Side-chain replacements in an antibody Fv modelled against XisI

The target was the XisI protein of a Nostoc species, possibly a single domain of that protein, and the binder was an antibody Fv.

Target sequence: MDRVDRYRQNVRDFLENFAADDPEAQLIFDNERDRYLVMHNGWRGEYRIYGCAMQLDLIEGKVWIQHNSTEIFIDRELIGRGVAPQDIVLGFRSPSVRERLAAALLKDVGNKP

Starting design: VH: QVQLKQSDAELVKPGASVKISCKASGYSFSKGDYHWVKQKPEQGLDWIGYIRPATGKIKYNEKFKDKVTLTADKSSSTASMHLNSLTSEDSAVYFCKRQYSVYRYWGQGTTLTVSS VL: DILMTQSHKFMSTSVGDRVSITCKASQDVDSYLAWYQQKPGRSPKVLIYSASFRYTGVPDRFTGSGSGTDFTLTISNVQSEDLTDYFCQQFDPNTQTFGVGTKLELK

Predicted structure:
């Protein structure tokens, strides 16, 4: 199994575990385009519950955290499953913020992951 | 606090079947993968397979595919391993392990002795 | 199957020394590797996950390194309680395999 296939499996496994025992959670996996979502979809009385809880994408061999409306530390979850920290991208941050975070990480060269 | 309690040691005759259980407490049973591991004194650790209670997904090590059946019961928060057609080669300590995120929780082990 | 090889079944050391235990995978496992300590009659205890991350409560004298096929567990300032068995494990999403273990003994 190559690295990208491992990352696909990790992302699917994580979202499946997150959605466990939640009747409002719907998993939407587009394996062709590497887009993996958990939607909340339901009703509480007369109020519509509809929205994305999480979206993870694989783009150019990296796992992009595009959206997270939960309290879960998704990067920590992925690292514990084996995803390398340098292959996790905080897609919910602007490109400029990501560039500054990457520069700060490079100044810590020699420090561990 | 997470705990995995395994069933008691078993002494069985060749040809019999046995069920080893692993009861989870202190967290949601459905969150995580329940792995089974065989340990013989001189041979180290053999991974048997896992079950994911959330989806019912099961993966077996091909070495054990015809020997073992894995199940999970959400209502009792119990993962179980059934071993069939027992021989002396099945005598070992069997561990369950819950793997979730960074967490690796192990049961205390169950000793299986297959003796004529 | 991904074979995990620990080249030394036994290693001798002294309290206060630095020792390195090696593990080699037959295929590239990226960072999907864990290190365990096991004392006689006990279940395994995770030391390192994802190649280099120290598990909660593990002393900082334990360090994991490597990626791909070659991995090392380093124990600096060996203590008497460290003289026990150590296993590597690859945890690829499809399969998991363990090394046969390395027993660390007093010289």
């Amino acid at each position: 199994m190559d690295r990208v296939d491992r990352y696909r499996q990790n992302v699917r496994d994580f979202l499946e575990n997150f959605a466990a025992d939640d009747p409002e959670a719907q998993l939407i996996f587009d394996n062709e385009r590497d887009r993996y979502l958990v939607m909340h979809n339901g009703w509480r009385g007369e109020y519509r519950i509809y929205g994305c809880a999480m979206q993870l994408d694989l783009i150019e061999g990296k796992v992009w955290i595009q959206h997270n409306s939960t309290e879960i530390f998704i990067d920590r979850e992925l690292i514990g499953r084996g995803v390398a920290p340098q292959d996790i991208v905080l897609g919910f941050r602007s490109p400029s913020v990501r560039e500054r975070l990457a520069a700060a990480l490079l100044k810590d060269v020699g420090n561990k992951p | 606090q997470v705990q995995l309690k395994q069933s008691d040691a078993e002494l069985v005759k060749p040809g019999a079947s046995v069920k080893i259980s692993c009861k989870a407490s202190g967290y949601s049973f459905s969150k995580g993968d329940y792995h089974w591991v065989k340990q013989k004194p001189e041979q180290g650790l053999d991974w048997i397979g896992y079950i994911r209670p959330a989806t019912g997904k099961i993966k077996y090590n091909e070495k054990f595919k015809d020997k073992v059946t894995l199940t999970a019961d959400k209502s009792s928060s119990t993962a179980s391993m059934h071993l069939n057609s027992l021989t002396s080669e099945d005598s070992a300590v069997y561990f369950c392990k819950r793997q979730y995120s960074v967490y690796r929780y192990w049961g205390q082990g169950t000793t299986l002795t297959v003796s004529s | 199957d991904i074979l995990m090889t620990q080249s030394h079944k036994f290693m001798s050391t002294s309290v206060g020394d630095r020792v390195s235990i090696t593990c080699k995978a037959s295929q590239d496992v990226d960072s999907y590797l864990a290190w365990y300590q096991q004392k006689p009659g006990r279940s395994p205890k995770v030391l390192i996950y994802s190649a280099s991350f120290r598990y909660t409560g593990v002393p900082d004298r334990f360090t994991g390194s490597g990626s791909g096929t070659d991995f090392t567990l380093t124990i600096s300032n060996v203590q008497s309680e460290d003289l026990t068995d150590y296993f590597c494990q690859q945890f690829d999403p499809n399969t998991q395999t363990f090394g046969v273990g390395t027993k660390l003994e007093l010289k």

The site comprised helical surface from Arg3 to Phe18 and from Arg76 to Arg81, together with the loop residues Met1, Ala20, Asp21 and Gly82 to Pro85. Binder residues carry the prefix H: (heavy) or L: (light) and are numbered sequentially along each chain; unprefixed residues belong to the target. All structures and outcomes were computed, and none was tested by experiment. Each design was made from, and compared with, the best so far, termed the working design.

1. L:D28F altered a CDR-L1 aspartate whose backbone hydrogen-bonded to Arg6. Predicted affinity fell sharply, and no reliable pose emerged. Phenylalanine has the same backbone groups, so the cost may have come from placing a bulky ring where an acid had lain near this arginine.

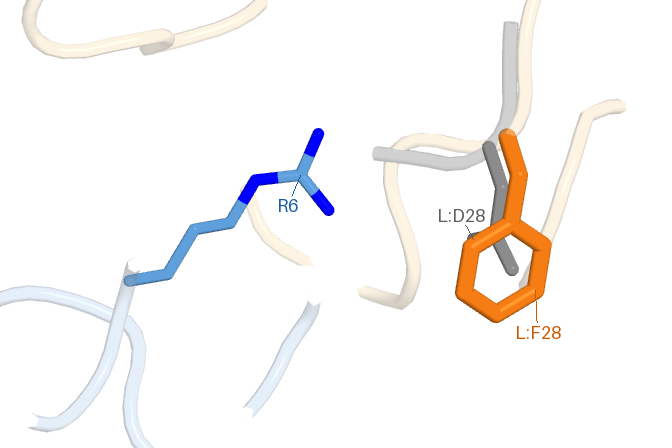
L:D28F is overlaid on the earlier pose beside Arg6, with the old side chain gray, the new one orange and target residues blue. In every panel, a dashed line is a polar contact in that particular model; the discussion ignores those that don't recur across predictions.

2. H:D33T was combined with H:R52G. H:Asp33 of CDR-H1 lay near the like charge of Asp13, while H:Arg52 of CDR-H2 packed against Asp13 and formed salt bridges with it and Glu16. The pair was predicted to be highly deleterious. The complex could not be modelled with confidence; any relief of repulsion was presumably outweighed by other losses, such as the arginine's charge.

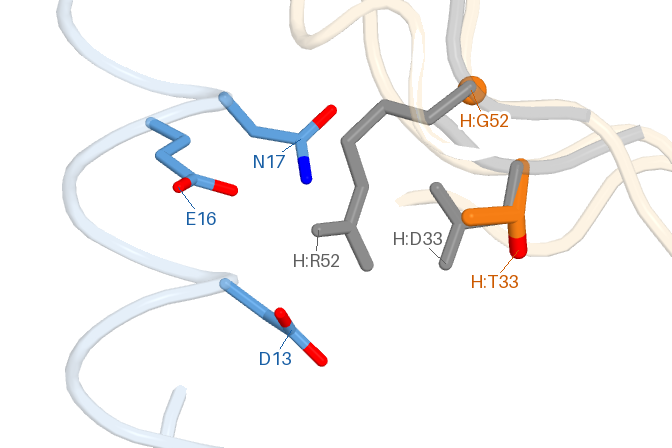
H:R52G and H:D33T are overlaid on the earlier pose with Asp13, Glu16 and Asn17.

3. L:V29E and L:N94W replaced a CDR-L1 valine that grazed Arg6 and a CDR-L3 asparagine that rested against Met1. Together they were computed to be very unfavorable, leaving the binding mode uncertain. Either the charge or the large indole may have disturbed a loop.

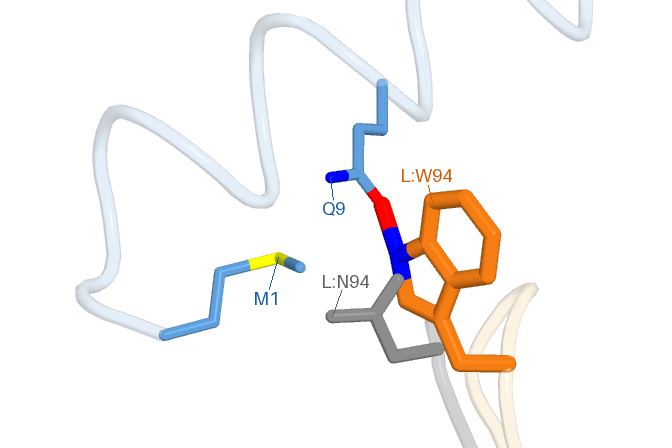
L:N94W is shown with Met1 and Gln9.

4. H:S101N changed a CDR-H3 serine that packed against and hydrogen-bonded to Glu77, while L:A51V changed a CDR-L2 alanine with no persistent target contact. Predicted affinity rose, and this became the working design. H:Asn101 kept the Glu77 contacts, reached Phe14 and hydrogen-bonded to Arg81, although L:Asp92 stopped packing on Met1. An amide can both donate and accept hydrogen bonds, which may suit neighbors of opposite charge. L:Val51 made no lasting contact but could have contributed indirectly.

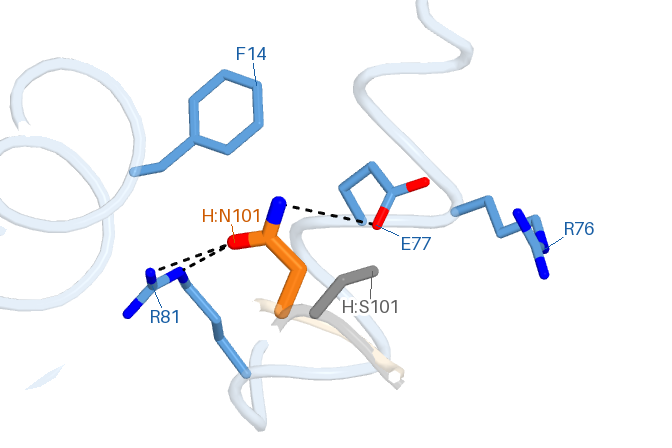
H:S101N is shown with Phe14, Arg76, Glu77 and Arg81.

5. H:V102K replaced the adjacent CDR-H3 valine, which packed against Gly80. The replacement was predicted to strengthen binding and was carried forward. The lysine only brushed Gly80, so direct contacts did not explain the gain; a longer-range attraction to Glu77 was one possibility.

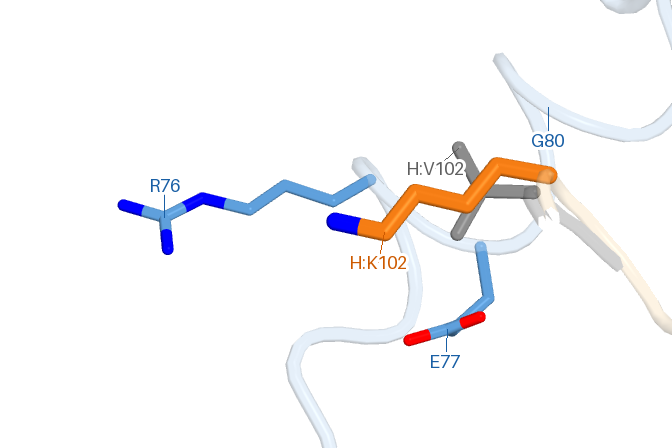
H:V102K is shown with Arg76, Glu77 and Gly80.

6. H:S28R and H:Y103R introduced arginines into CDR-H1 and CDR-H3, where the old residues made glancing contact with Asp21 and Glu77, respectively. This design was predicted to weaken binding greatly and had no dependable pose. Nearby acids were apparently not enough to favor the pair, and removing the tyrosine might have unsettled its loop.

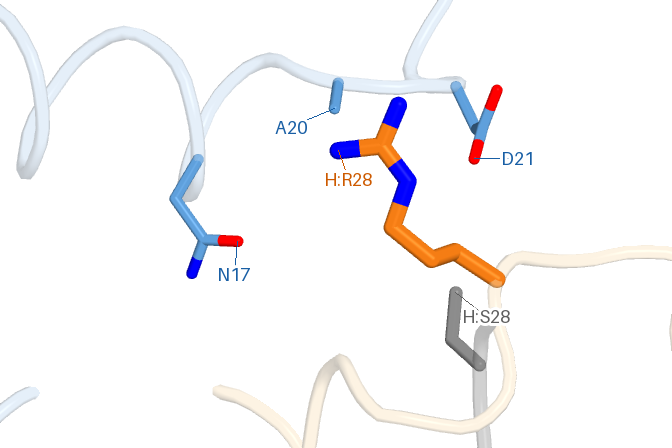
H:S28R is shown with Asn17, Ala20 and Asp21.

7. H:S28D altered the same serine at the edge of Asp21, and H:A54L enlarged a CDR-H2 alanine that packed against Ala20. A steep fall in predicted affinity followed, with no convincing placement of the Fv. Repulsion from Asp21 and crowding at Ala20 were both plausible causes.

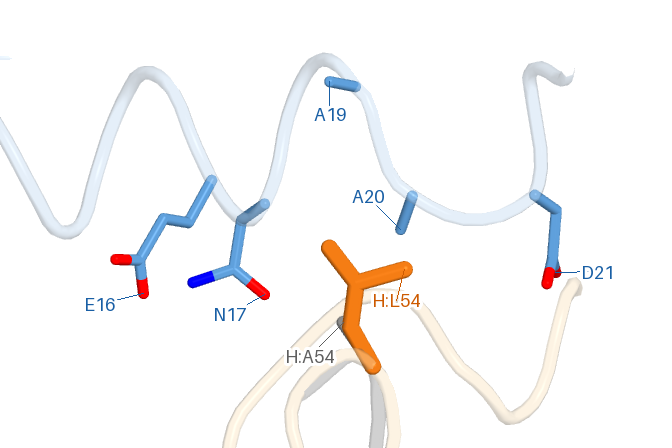
H:A54L is overlaid on the earlier pose with Glu16, Asn17, Ala19, Ala20 and Asp21.

8. L:P93V replaced the CDR-L3 proline lying against Met1, Arg6 and Gln9. The change was computed to be unfavorable. Valine touched the same residues, but neighboring L:Asp92 lost its packing on Arg6, suggesting that the proline's rigid ring had helped to position the loop.

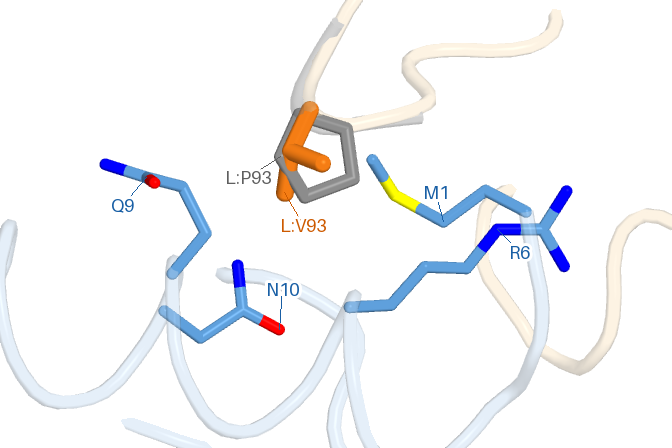
L:P93V is shown with Met1, Arg6, Gln9 and Asn10.

9. H:S30N changed a CDR-H1 serine hydrogen-bonded to Asp21, and L:Y49N a framework tyrosine packed against Gly80. The combination was predicted to be harmful. H:Asn30 kept the hydrogen bond and added packing on Asp21, L:Asn49 bonded to the Gly80 backbone, and H:Lys102 settled against Gly80, but L:Ser50 lost its packing on Ile79. The new contacts perhaps failed to compensate for the loss of an aromatic ring covering the exposed glycine.

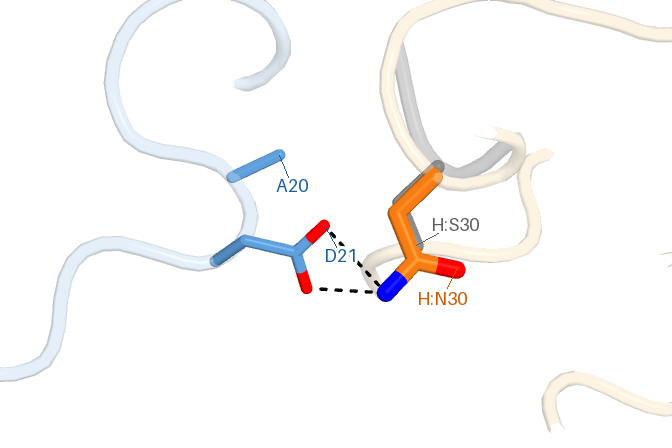
H:S30N is shown with Ala20 and Asp21.

10. L:V29I lengthened the valine at the margin of Arg6. It was predicted to be neutral and was not retained. Isoleucine touched Arg6 just as lightly, while H:Arg104 lost its hydrogen bond to the Gly80 backbone. A similar branched, hydrophobic side chain probably preserved the shape of CDR-L1.

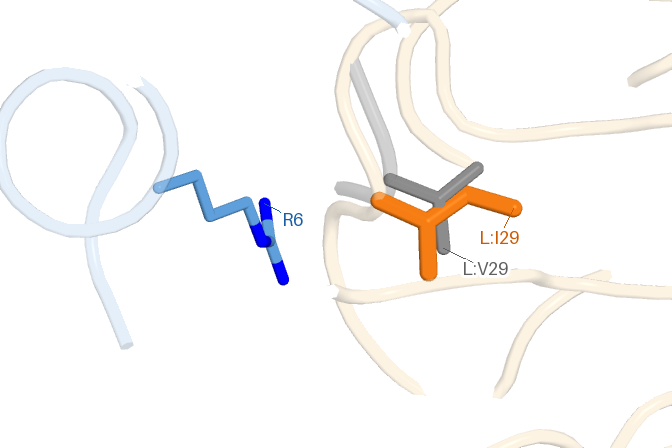
L:V29I is shown with Arg6.

11. H:S30D and H:R52S replaced the serine bonded to Asp21 and the arginine paired with Asp13 and Glu16. Predicted affinity dropped far below that of the working design. The Fv adopted a different pose, in which neither new residue held a target contact. Adding a negative charge while removing a positive one probably made the heavy chain a poor match for this acidic surface.

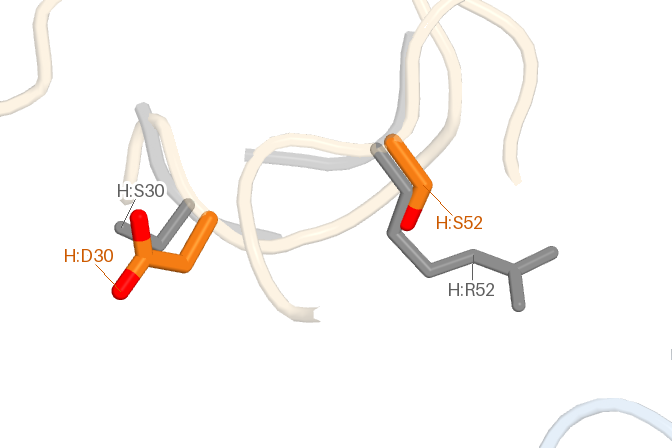
H:R52S and H:S30D are shown with the old binder overlaid on the new pose and no target residue near enough to draw.

12. L:Y32Q was paired with L:F53L. L:Tyr32 of CDR-L1 packed against Arg6, Asn10, Arg81 and Gly82 and hydrogen-bonded to Asn10; L:Phe53 of CDR-L2 lay on Ile79 and Pro85. These replacements were predicted to be severely harmful. Glutamine retained only Gly82 packing and formed a new bond to the Arg81 backbone, and leucine scarcely reached Ile79. Contacts from H:Arg104 to Gly80 and L:Pro93 to Met1 also disappeared. The smaller side chains seemed unable to cover what the rings had spanned.

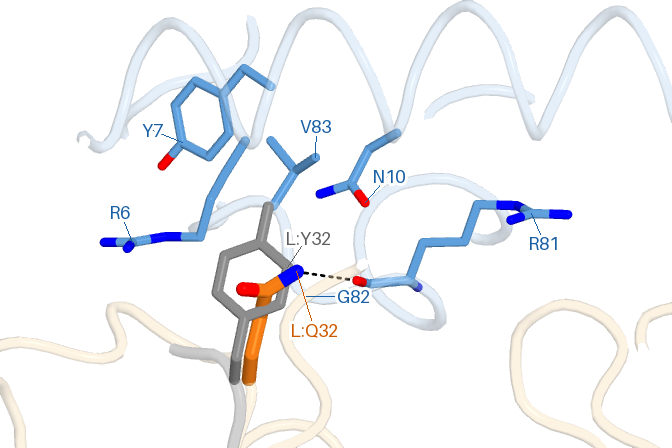
L:Y32Q is shown with Arg6, Tyr7, Asn10, Arg81, Gly82 and Val83.

13. L:D30H replaced a CDR-L1 aspartate salt-bridged to Arg3 and Arg6, while L:Y32F removed the hydroxyl from the tyrosine bonded to Asn10. Predicted affinity fell. Histidine packed on both arginines and hydrogen-bonded to Arg6, but formed no salt bridge. Phenylalanine kept the ring's packing and added Tyr7, without the bond to Asn10. Elsewhere, L:Ser31 gained contact with Gly82, while contacts from H:Arg104 to Gly80, L:Ser50 to Ile79 and L:Pro93 to Met1 were lost. The missing charge, the missing hydroxyl or both were the likely cause.

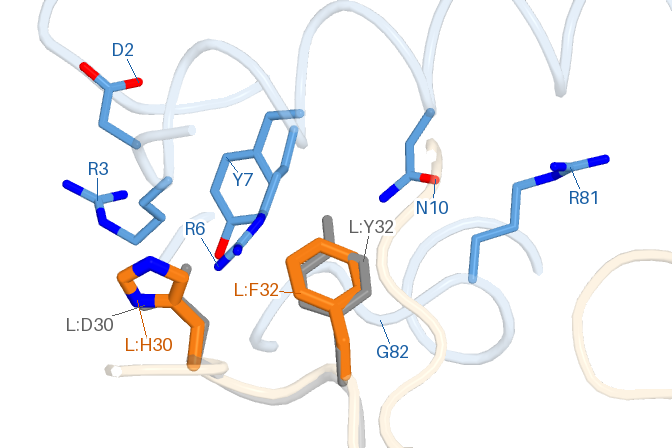
L:Y32F and L:D30H are shown with target residues including Arg3, Arg6, Tyr7, Asn10, Arg81 and Gly82.

14. H:R52K substituted lysine for the arginine that engaged Asp13 and Glu16. It was computed to be strongly unfavorable, and no trustworthy pose was obtained. Positive charge alone was insufficient in this working design, perhaps because lysine cannot span neighboring acids as readily as a guanidinium group.

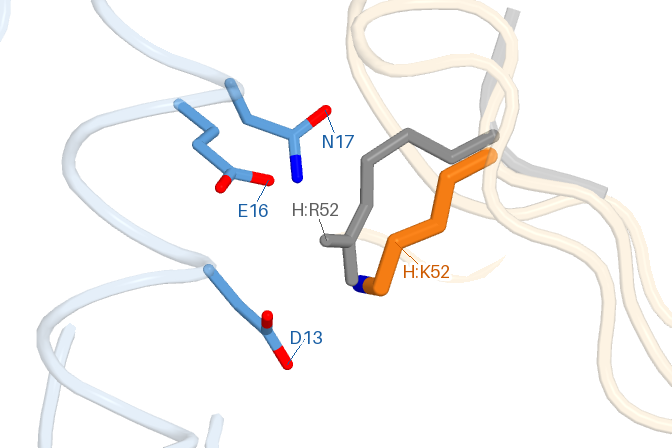
H:R52K is overlaid on the earlier pose with Asp13, Glu16 and Asn17.

15. H:D33T was tested alone, at an aspartate that by then only skimmed Asn17. The replacement was predicted to weaken binding drastically, leaving the complex unresolved. So faint a contact could not explain this, and the aspartate may instead have organized the binder's own loops. The result also meant that the fall in design 2 could not be assigned simply to H:R52G.

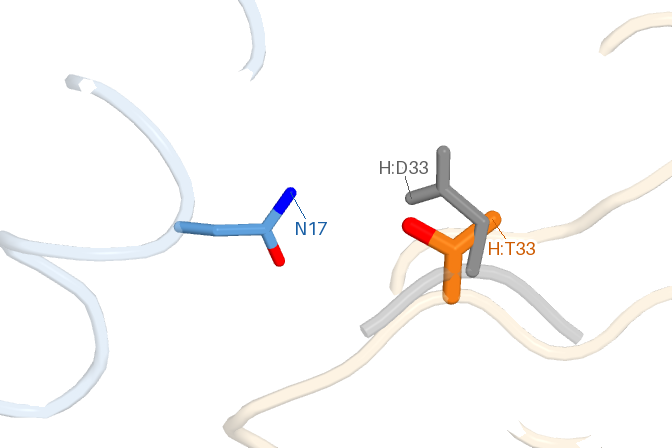
H:D33T is overlaid on the earlier pose with Asn17.

16. H:R104N shortened the CDR-H3 arginine that hydrogen-bonded to the Gly80 backbone. This was predicted to be deleterious. Asparagine made no stable target contact, and L:Pro93 lost Met1, although H:Lys31 gained a bond to the Ala20 backbone and H:Lys102 packed on Gly80. Because the arginine's bond had vanished without cost in design 10, its charge or support of the loop may have mattered more.

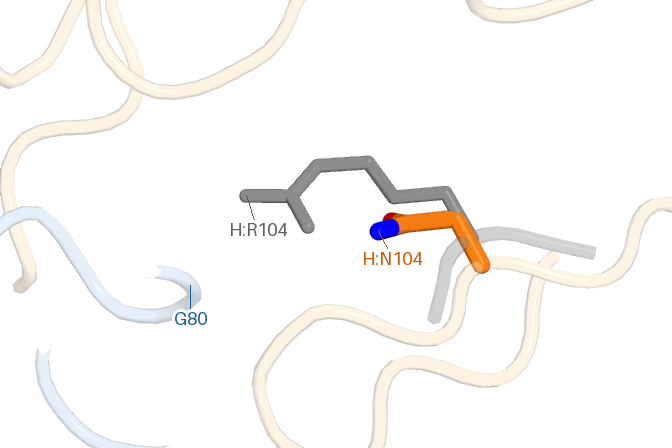
H:R104N is shown with Gly80.

17. H:R52K was combined with the reversion H:N101S. The arginine had bridged Asp13 and Glu16, and the asparagine had packed on Phe14, Glu77 and Arg81, hydrogen-bonding to Glu77 and Arg81. The pair was predicted to be beneficial and became the working design. H:Lys52 paired with Asp13, and H:Lys57 took over Glu16. H:Ser101 packed on Glu77 and bonded to its backbone, while H:Tyr100 gained packing and a hydrogen bond there. Contacts from H:Gly32 to Asn17, H:Ala54 to Ala20 and H:Arg104 to Gly80 were lost. Since only position H:101 distinguished this from design 14, the smaller serine may have allowed a heavy-chain shift that accommodated lysine.

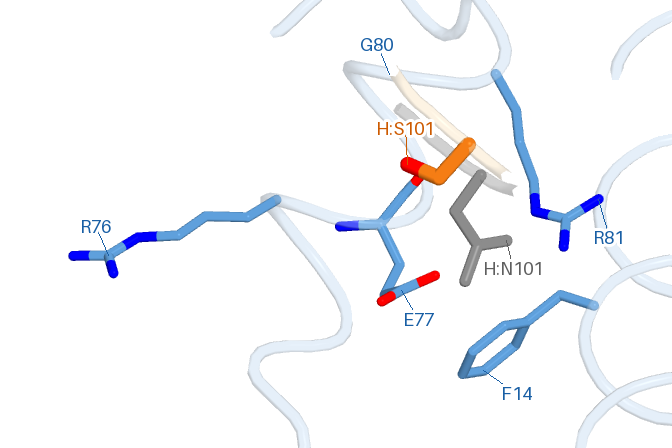
H:N101S is shown with Phe14, Arg76, Glu77, Gly80 and Arg81.

18. L:V29D and L:Y49N replaced the valine bordering Arg6 and the tyrosine covering Gly80. Predicted affinity fell heavily, and no credible pose was found. As in design 3, an acid may have disrupted CDR-L1, and as in design 9, the loss of the ring may have contributed; neither replacement was tested alone.

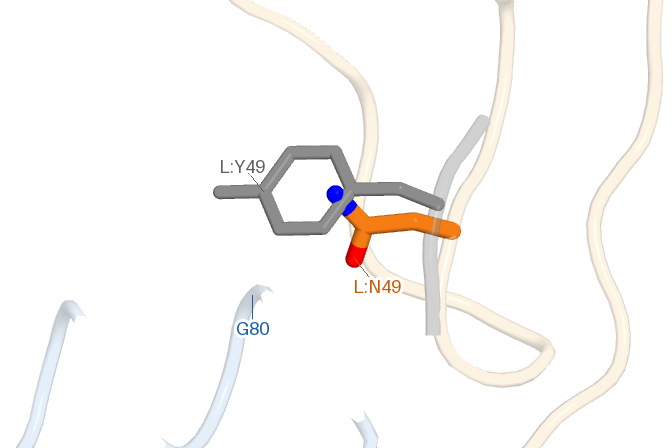
L:Y49N is overlaid on the earlier pose with Gly80.

Design 17 was the best overall, with a confidently modelled interface and a predicted affinity far above that of the starting design. It differed from the start by H:R52K, H:V102K and L:A51V.

Final design: VH: QVQLKQSDAELVKPGASVKISCKASGYSFSKGDYHWVKQKPEQGLDWIGYIKPATGKIKYNEKFKDKVTLTADKSSSTASMHLNSLTSEDSAVYFCKRQYSKYRYWGQGTTLTVSS VL: DILMTQSHKFMSTSVGDRVSITCKASQDVDSYLAWYQQKPGRSPKVLIYSVSFRYTGVPDRFTGSGSGTDFTLTISNVQSEDLTDYFCQQFDPNTQTFGVGTKLELK

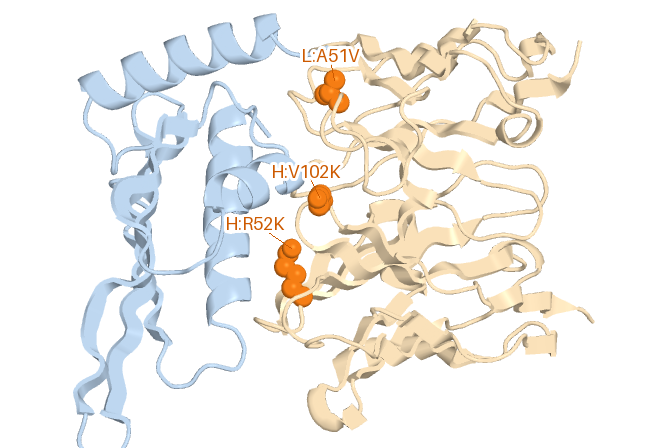
The whole final complex is shown with the target pale blue, the binder pale orange and the side chains that differ from the start as orange spheres.

The predictions favored a binder that matched both charged regions of the site. On the acidic side, H:Lys52, H:Lys57 and framework H:Lys74 met Asp13, Glu16 and Asp21, respectively, with H:Ser30 also bonding to Asp21, and H:Tyr100 and H:Ser101 engaging Glu77. Positions H:52 and H:101 were best chosen together, as lysine at the first was favored with serine at the second but not with asparagine. On the basic side, the models favored the acids L:Asp30 and L:Asp92 around Arg6, with L:Pro93 shaping the adjoining loop. Aromatic rings carried much of the packing: L:Tyr32 between Arg6, Asn10 and Gly82, L:Phe91 on Arg81 and Gly82, L:Tyr49 on Gly80, and L:Phe53 on Ile79 and Pro85.

The predictions also favored keeping L:Asp28, H:Asp33, H:Lys102, H:Arg104 and a branched hydrophobic residue at L:29, despite their sparse side-chain contacts with the target. On the evidence of paired replacements only, the changes to avoid were acids near Asp21 or at L:29, small uncharged residues at H:52, and non-aromatic side chains in place of the light-chain rings.